# Editing a nanobody against a DUF3892 family protein

The target, a DUF3892 family protein: MSKWPDYVITAVRYDGDTIERVRVYEGDGEQLTDRQTRSRTAVMLSLFVQRDYCTAYQDGNGEWRKGADVETVDVDGTTYIRTDGNDIASDDLGELPDF

The starting binder, a nanobody (VHH): QVQLVESGGGLVQAGGSLRLSCAASGRTDSIYYSGWYRQAPGKQRELVAAISSGGRTGYGDFVKGRFTISRGNAKNTVYLQMNSLSVEDTAVYYCAAILREDDNVPGEGDDPFNYWGQGTQVTVSS

This is the structural model for those sequences.
């Protein structure tokens, strides 16, 4: 089982209650590569075609640690991106740094 | 840049089928995702189907196996085959795309672009 899913979000910029952009790495089993910035739409489409995302944070030694799986929730016909699965009408990737 | 032109919309009776087409031109080899959205009067736009450059597909829950997104042999055209249509499928359908370079930012954020067609009306009569 690979340590990392297809993509790993390490930072987020919000515009109000929704994601504007995320900083993402590609998961290559054991390594994180190819840092990119992705729009909310790109993340939603990627999840929609069944790519797996998680969050990650750096520990005190600067090593990446897996956070939570990223999911979508539908609230009254609108889809939101969340790590907690709660039916709340906002995006929420937990505690990630701004960039 | 990429330009998108939809065709294939029209009036169809409930239970019928339509095939929508989206022809892309410009930087078509840079397309990251293509998709179909729809918007009915008074409702929010919703994602119907999407296809990645690698051929992975996804569908909104309301599709329930009735629609199929596919890409033509030259990969410049994306189709939406719509079967078993009902009145609830009446909407303007939009082809959309995102380019990979519009979504990448080396060290700083660029605004990613979603490119959209003009929309094509699908009307399902009972």
């Amino acid at each position: 089982m690979s340590k990392w899913p297809d993509y790993v979000i390490t930072a987020v910029r919000y515009d109000g209650d929704t994601i504007e952009r995320v900083r993402v790495y590609e998961g290559d089993g054991e390594q994180l590569t190819d840092r990119q910035t992705r729009s909310r739409t790109a993340v939603m489409l990627s999840l929609f075609v069944q790519r797996d995302y998680c969050t990650a944070y750096q520990d005190g030694n600067g090593e990446w640690r897996k956070g939570a799986d990223v999911e979508t929730v539908d609230v009254d016909g609108t889809t939101y991106i969340r790590t907690d699965g709660n039916d709340i009408a906002s995006d929420d990737l937990g505690e990630l740094p701004d960039f | 840049q990429v330009q998108l032109v939809e065709s294939g919309g029209g009036l169809v009776q409930a239970g019928g089928s339509l095939r929508l087409s989206c022809a892309a031109s410009g930087r078509t080899d840079s397309i990251y995702y293509s998709g179909w959205y729809r918007q009915a009067p008074g409702k929010q736009r919703e994602l119907v189907a999407a296809i990645s450059s690698g051929g992975r597909t996804g569908y909104g829950d309301f599709v329930k196996g009735r629609f199929t997104i596919s890409r033509g042999n030259a990969k410049n055209t994306v189709y939406l085959q719509m079967n078993s249509l009902s009145v609830e499928d009446t909407a303007v359908y939009y082809c959309a795309a995102i380019l990979r370079e519009d979504d990448n930012v080396p060290g700083e954020g660029d605004d990613p672009f979603n490119y959209w067609g003009q929309g094509t009306q699908v009307t399902v009569s009972s």

The site centered on a target helix spanning R40 to V49, with R38 and S39 on the strand before it and Q50 and R51 in the loop after it. It offered a nonpolar patch (A42, L45, F48 and V49) flanked by arginines. The starting binder covered the helix with Y33 of CDR1, framework L47, A50 of CDR2 and I98 of CDR3. Binder Y32 and D103 hydrogen-bonded to the strand, and binder R56 reached the loop.

Residues are numbered sequentially along each chain, not by an antibody scheme. None of these binders was made or assayed; all structures and outcomes were computed. Each step edited the running best, initially the starting binder, and was compared with it.

Step 1. Y33H replaced a tyrosine that lay against target L45, S46 and V49 and hydrogen-bonded to S46. After this edit, the binder was predicted to hold on to the target more loosely than the running best did, and Y33 stayed. No reliable pose emerged, but the smaller, more polar histidine may have covered the helix less well.

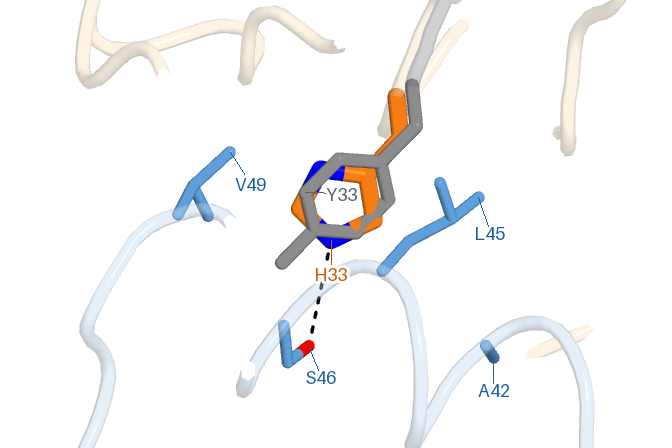
Y33H beside target A42, L45, S46 and V49, with the old side chain in gray, the new one in orange and target residues in blue. These views use one predicted model apiece and draw its polar contacts as dashes; the text follows the consensus of the predictions, so the two can differ.

Step 2. Consider Y33Q, which exchanged the same ring on the target helix for a flexible amide. Relative to the running best, predicted affinity was lowered, and the edit was dropped. The binder's placement was uncertain. Glutamine can form hydrogen bonds, but it probably made a poor partner for target L45 and V49.

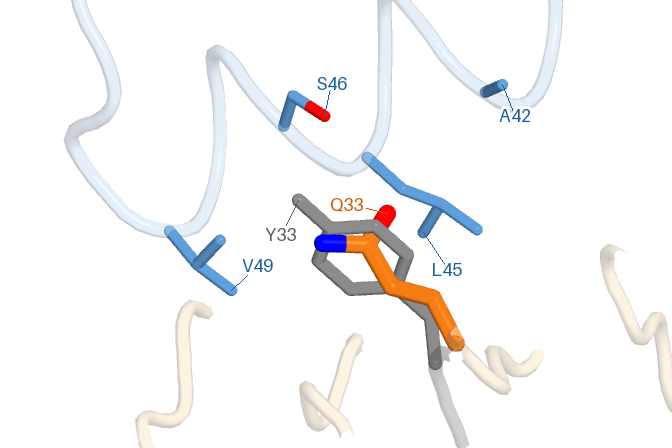
Y33Q with target A42, L45, S46 and V49.

Step 3. N104D + N114R put charges on two CDR3 positions that had no consistent contact with the target. Applied to the running best, the pair was predicted to favor binding, and both edits were carried forward. Neither new residue made a lasting contact, so the contacts did not explain the gain, and neither edit could be credited alone.

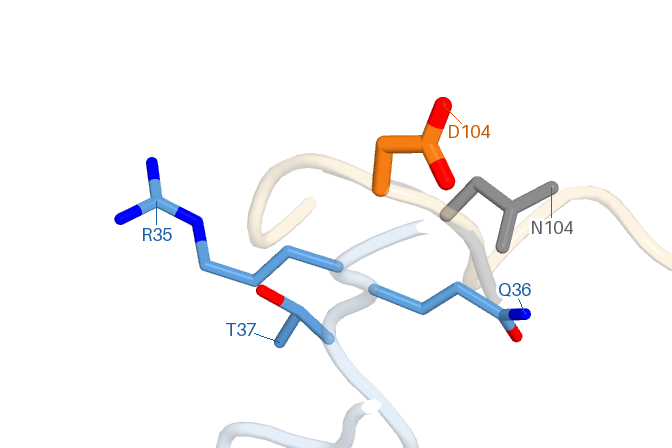
N104D with target R35, Q36 and T37.

Step 4. I98L moved the branch point of a CDR3 side chain that rested on target T41. Afterward, the modelled binder held on about as tightly as the running best, which kept I98. Leucine lay against target A42 and L45 instead, and binder D103 gained a hydrogen bond to target S39. One set of contacts seemed to have been traded for another of similar worth.

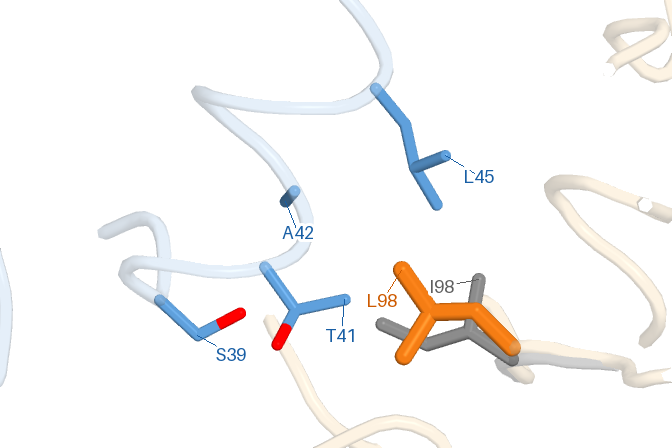
I98L with target S39, T41, A42 and L45.

Step 5. Consider Y59D + D104I. In CDR2, Y59 only grazed target F48, while D104 had no regular partner. Predicted affinity fell relative to the running best, and the pair was set aside. In a shifted pose, D59 still grazed F48, I104 brushed target S39, and binder P106 met target E20. A charge beside nonpolar F48 could have been costly, as could losing the aspartate at 104.

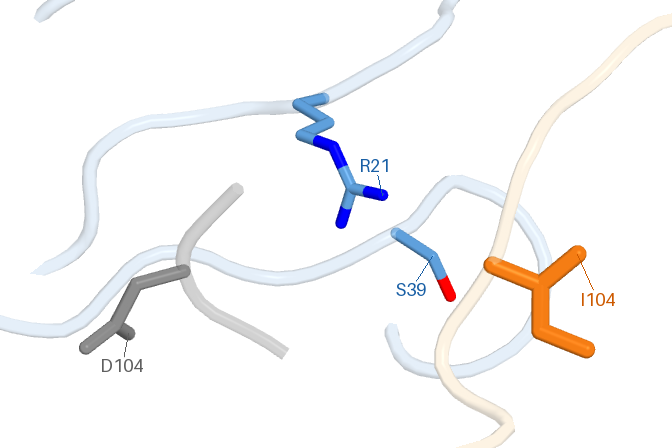
D104I with target R21 and S39, the old binder overlaid on the new pose.

Step 6. Y33L + R56T shortened two side chains. Y33 covered target L45 and V49, while R56 hydrogen-bonded to the V49 backbone and leaned on V49 and the like-charged target R51. Applied to the running best, the pair disfavored binding in the prediction and was not kept. The pose shifted, with L33 still on L45 and V49, T56 keeping the hydrogen bond, and binder T57 gaining a backbone hydrogen bond to target Q50. Lost side-chain surface may have outweighed any relief from charge repulsion.

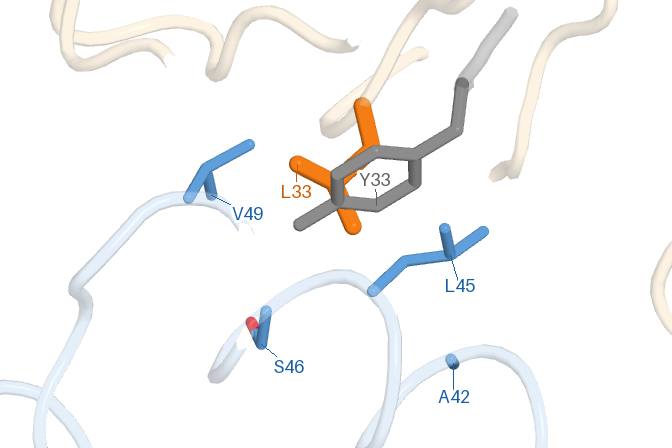
Y33L with target A42, L45, S46 and V49.

Step 7. D102H replaced a CDR3 aspartate that just reached target S39. After the edit, the binder was expected to hold on about as tightly as the running best, which stayed unchanged. H102 found no consistent partner, though binder E101 settled against target R38. Position 102 appeared to contribute little with either side chain.

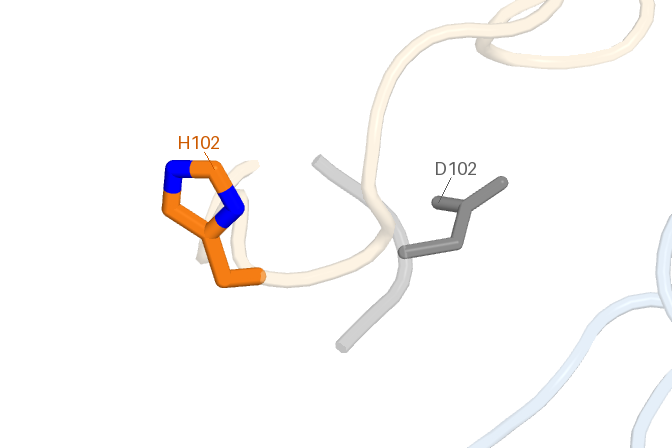
D102H, the old binder overlaid on the new pose, with no target residue near enough to draw.

Step 8. Consider A50W, which put an indole ring where a methyl group met target F48. Predicted affinity was greatly lowered relative to the running best, and A50 stayed. The variant could not be placed reliably. Tryptophan probably filled the space that F48 needed beside binder L47 and A50.

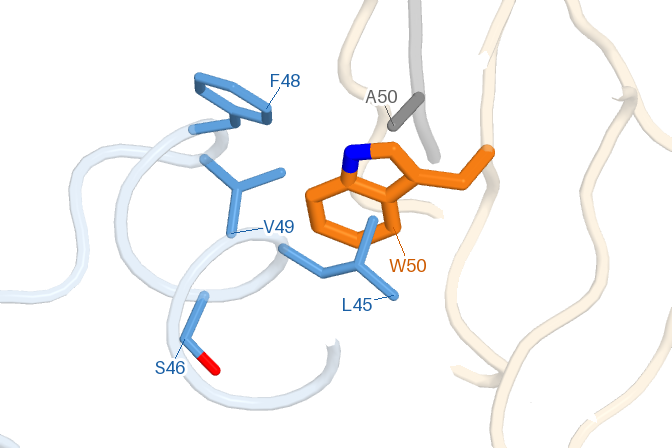
A50W with target L45, S46, F48 and V49.

Step 9. Y32H + V105I changed a CDR1 tyrosine that hydrogen-bonded to target R38 and touched A42, along with a CDR3 valine that had no lasting contact. The pair was computed to be binding-neutral and was not carried forward. As the pose shifted, H32 disengaged and binder I98 left target T41, while I105 brushed target S39 and binder D103 gained a backbone hydrogen bond to it. Gains and losses may have cancelled.

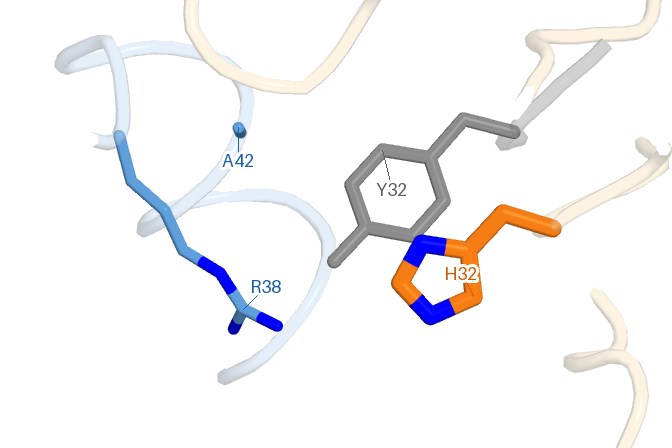
Y32H with target R38 and A42.

Step 10. D103L put a nonpolar side chain in place of a CDR3 aspartate that, in the running best, only skimmed target Q36 and T37. After this edit, the binder was predicted to hold on more tightly, and it became the running best. The pose shifted. L103 lay on target A42, its backbone hydrogen-bonded with target S39, including main chain to main chain, and binder D104 came to rest on target T37. Leucine is easier to bury than aspartate, which plausibly let the loop settle along the target strand.

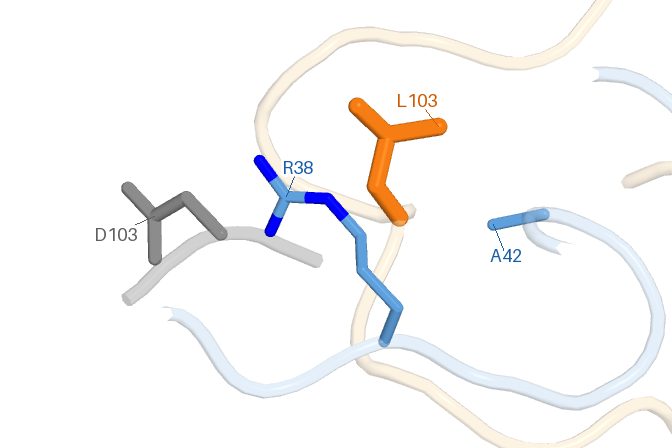
D103L with target R38 and A42, the old binder overlaid on the new pose.

Step 11. Consider G58V + Y59W, which enlarged two CDR2 neighbors. Both had lightly touched target F48, and G58 also reached V49. Relative to the running best, computed affinity dropped sharply, and neither edit was kept. No dependable pose was found. Crowding near F48 was a plausible cause, though this step could not separate the two edits.

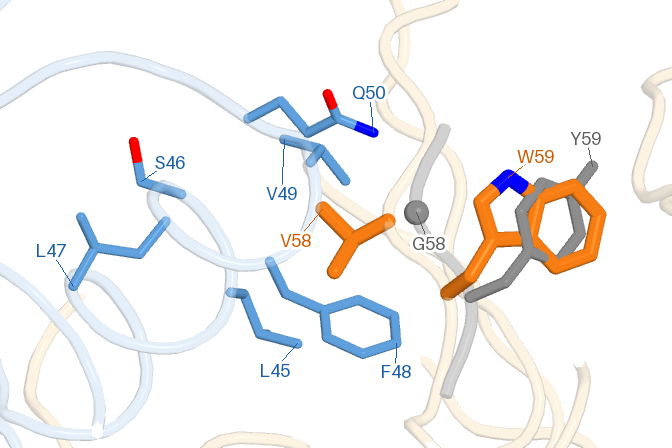
G58V + Y59W with target residues L45 through Q50, the variant overlaid on the earlier design's pose.

Step 12. G58S added only a small side chain to the glycine beside target F48 and V49. Applied to the running best, it was predicted to disfavor binding strongly, and G58 stayed. The binding geometry was uncertain. So large a cost from so small an addition suggested either a lack of room or a backbone shape that suited only glycine.

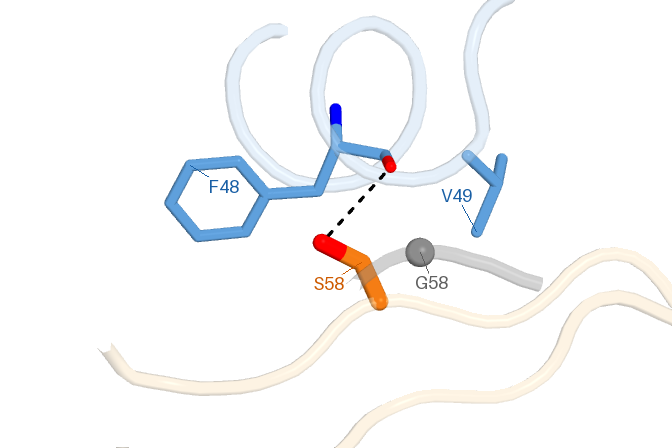
G58S with target F48 and V49.

Step 13. Y59K + D104G replaced the tyrosine at the edge of target F48 and the aspartate resting on target T37. Afterward, the modelled binder held on more loosely than the running best, and the pair was dropped. K59 still grazed F48, G104 formed a main-chain hydrogen bond with T37, and binder Y32 gained hydrogen bonds to target Y7 and R38. These new bonds did not explain the loss. A floppier CDR3, or a more positive binder facing an arginine-rich site, might have been responsible.

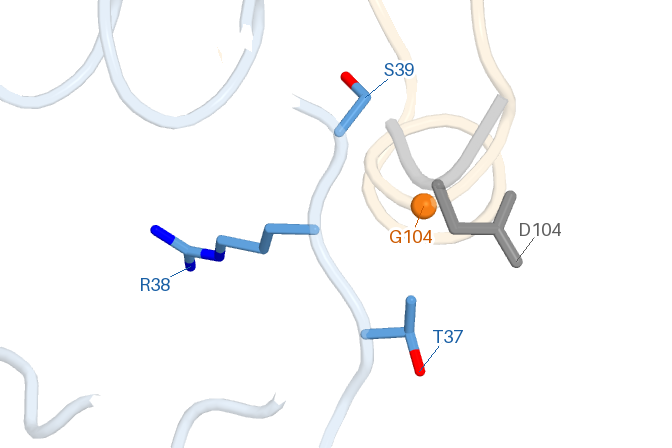
D104G with target T37, R38 and S39.

Step 14. Consider R100E, a charge reversal in CDR3. R100 had no persistent contact in the running best, although it had been near target R38 in the starting complex. Predicted affinity was raised, and this variant became the running best. E100 made no persistent contact either. Charges act at a distance, so the edit may have turned repulsion from the target's arginines into attraction.

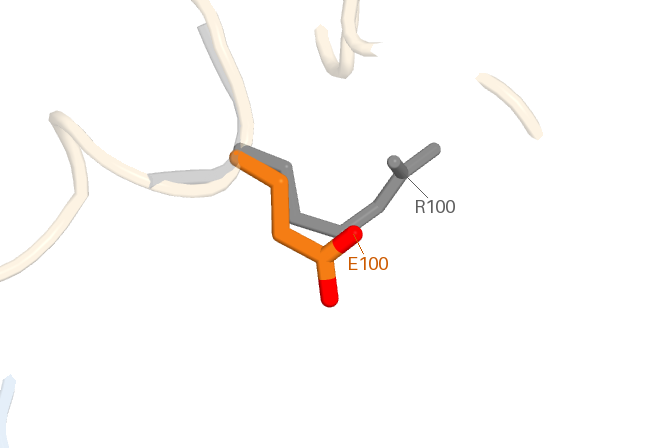
R100E, with no target residue near enough to draw.

Step 15. Y33T + P112Q replaced two rings that shared target L45, with Y33 also covering target V49 and CDR3's P112 covering target T41. Applied to the running best, the pair heavily disfavored predicted binding and was set aside. There was no trustworthy pose to inspect. Either polar replacement could have stripped nonpolar cover from the helix.

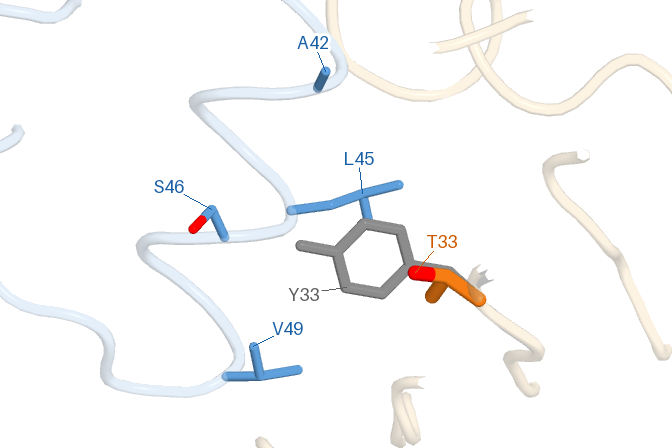
Y33T with target A42, L45, S46 and V49, the variant overlaid on the earlier design's pose.

Step 16. G58L put a bulky nonpolar side chain on the glycine that skirted target F48, V49 and Q50. After this edit, the binder was predicted to hold on far more loosely than the running best, which kept G58. L58 contacted target M44, L45 and F48, but in a different pose. As with serine, the original arrangement apparently could not accept a side chain here.

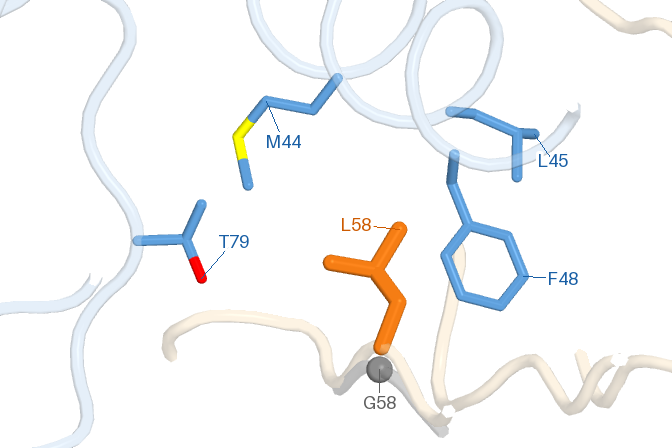
G58L with target M44, L45, F48 and T79, the old binder overlaid on the new pose.

Step 17. Consider D104Y, which swapped the aspartate on target T37 for a large, neutral ring. Relative to the running best, expected affinity was much lower, and D104 stayed. Y104 only skimmed target Q36 and T37, binder L103 lost its contact with target R38, and binder T57 lost its backbone hydrogen bond to target Q50. A short, acidic side chain probably suited this arginine-flanked strand in both size and charge.

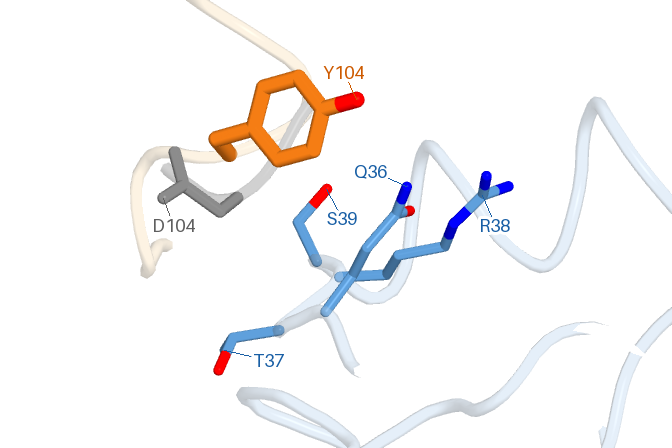
D104Y with target Q36, T37, R38 and S39.

Step 18. Y33W enlarged the aromatic ring lying across target L45 and V49. Applied to the running best, it was computed to disfavor binding strongly and was not kept. The complex could not be modelled with confidence. Together with the smaller replacements, this suggested that the position depended on tyrosine's particular size and shape.

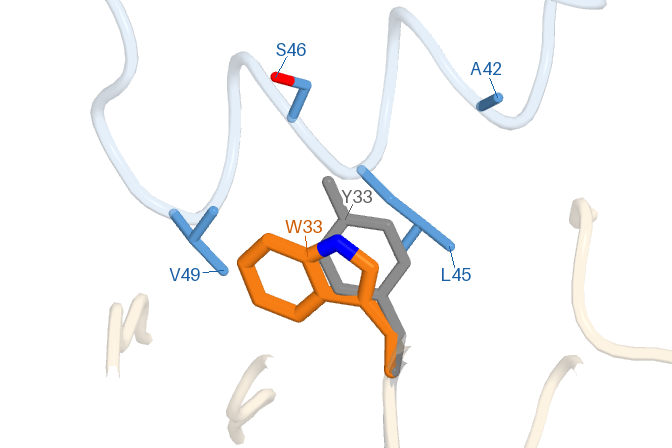
Y33W with target A42, L45, S46 and V49, the variant overlaid on the earlier design's pose.

Step 19. R114K exchanged one positive side chain for another at a position with no regular target contact. Afterward, the binder was predicted to hold on about as tightly as the running best, so R114 stayed. K114 also found no lasting partner, which suggested that the shape of this charged side chain mattered little.

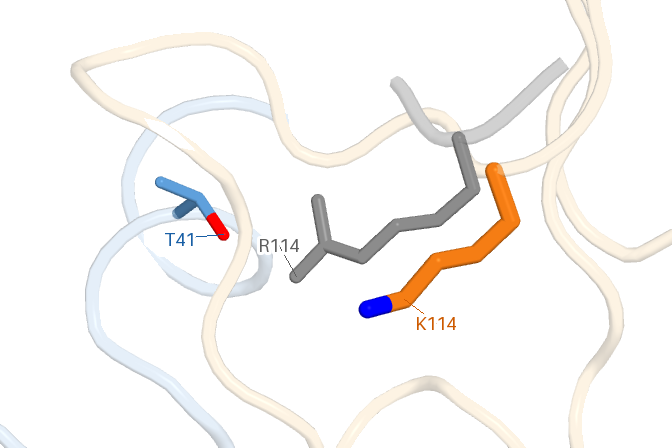
R114K with target T41.

The best design overall came from step 14 and carried R100E + D103L + N104D + N114R, all in CDR3. It was predicted to bind far better than the starting binder, and its interface was modelled with moderate confidence.

Its sequence: QVQLVESGGGLVQAGGSLRLSCAASGRTDSIYYSGWYRQAPGKQRELVAAISSGGRTGYGDFVKGRFTISRGNAKNTVYLQMNSLSVEDTAVYYCAAILEEDLDVPGEGDDPFRYWGQGTQVTVSS

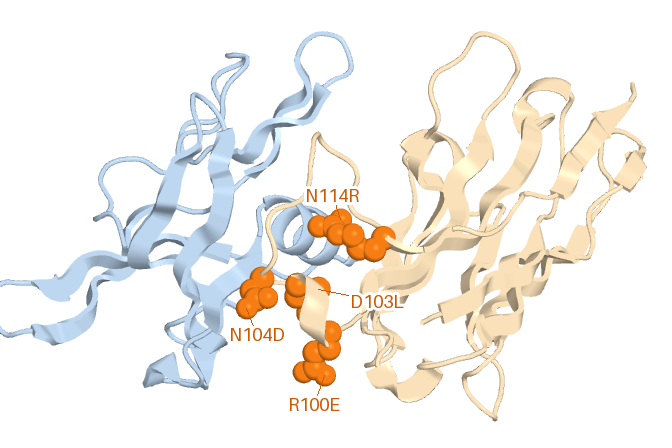
The whole final complex, with the target in pale blue, the binder in pale orange and the side chains that differ from the start as orange spheres.

The predictions favored a binder that fitted closely around the target's nonpolar helix. Binder Y33 covered target L45 and V49, binder P112 and F113 joined it on L45, and binder L47 and A50 met target F48. At the neighboring loop, binder R56 leaned on target V49 and R51, and binder T57 made a backbone hydrogen bond to target Q50. The preferred residues were tyrosine at 33, small alanine at 50 and glycine at 58.

Along the target strand, the predictions favored a nonpolar leucine at 103, lying on target R38 and A42 with its backbone bonded to S39, and a short, acidic residue at 104 against target T37. Binder P106 rested on target R21, and binder D110 formed a salt bridge with target R40. Glutamate was preferred to arginine at 100, probably because of the site's positive charge, while the edits tried at 32, 98, 102 and 105, and lysine for arginine at 114, made little difference.

The predictions argued against replacing Y33, putting bulk at 50 or 104, and adding any side chain at 58. Variants that changed Y59, R56 or P112 also fared worse, but each carried a second edit, so the separate needs of those positions remained uncertain.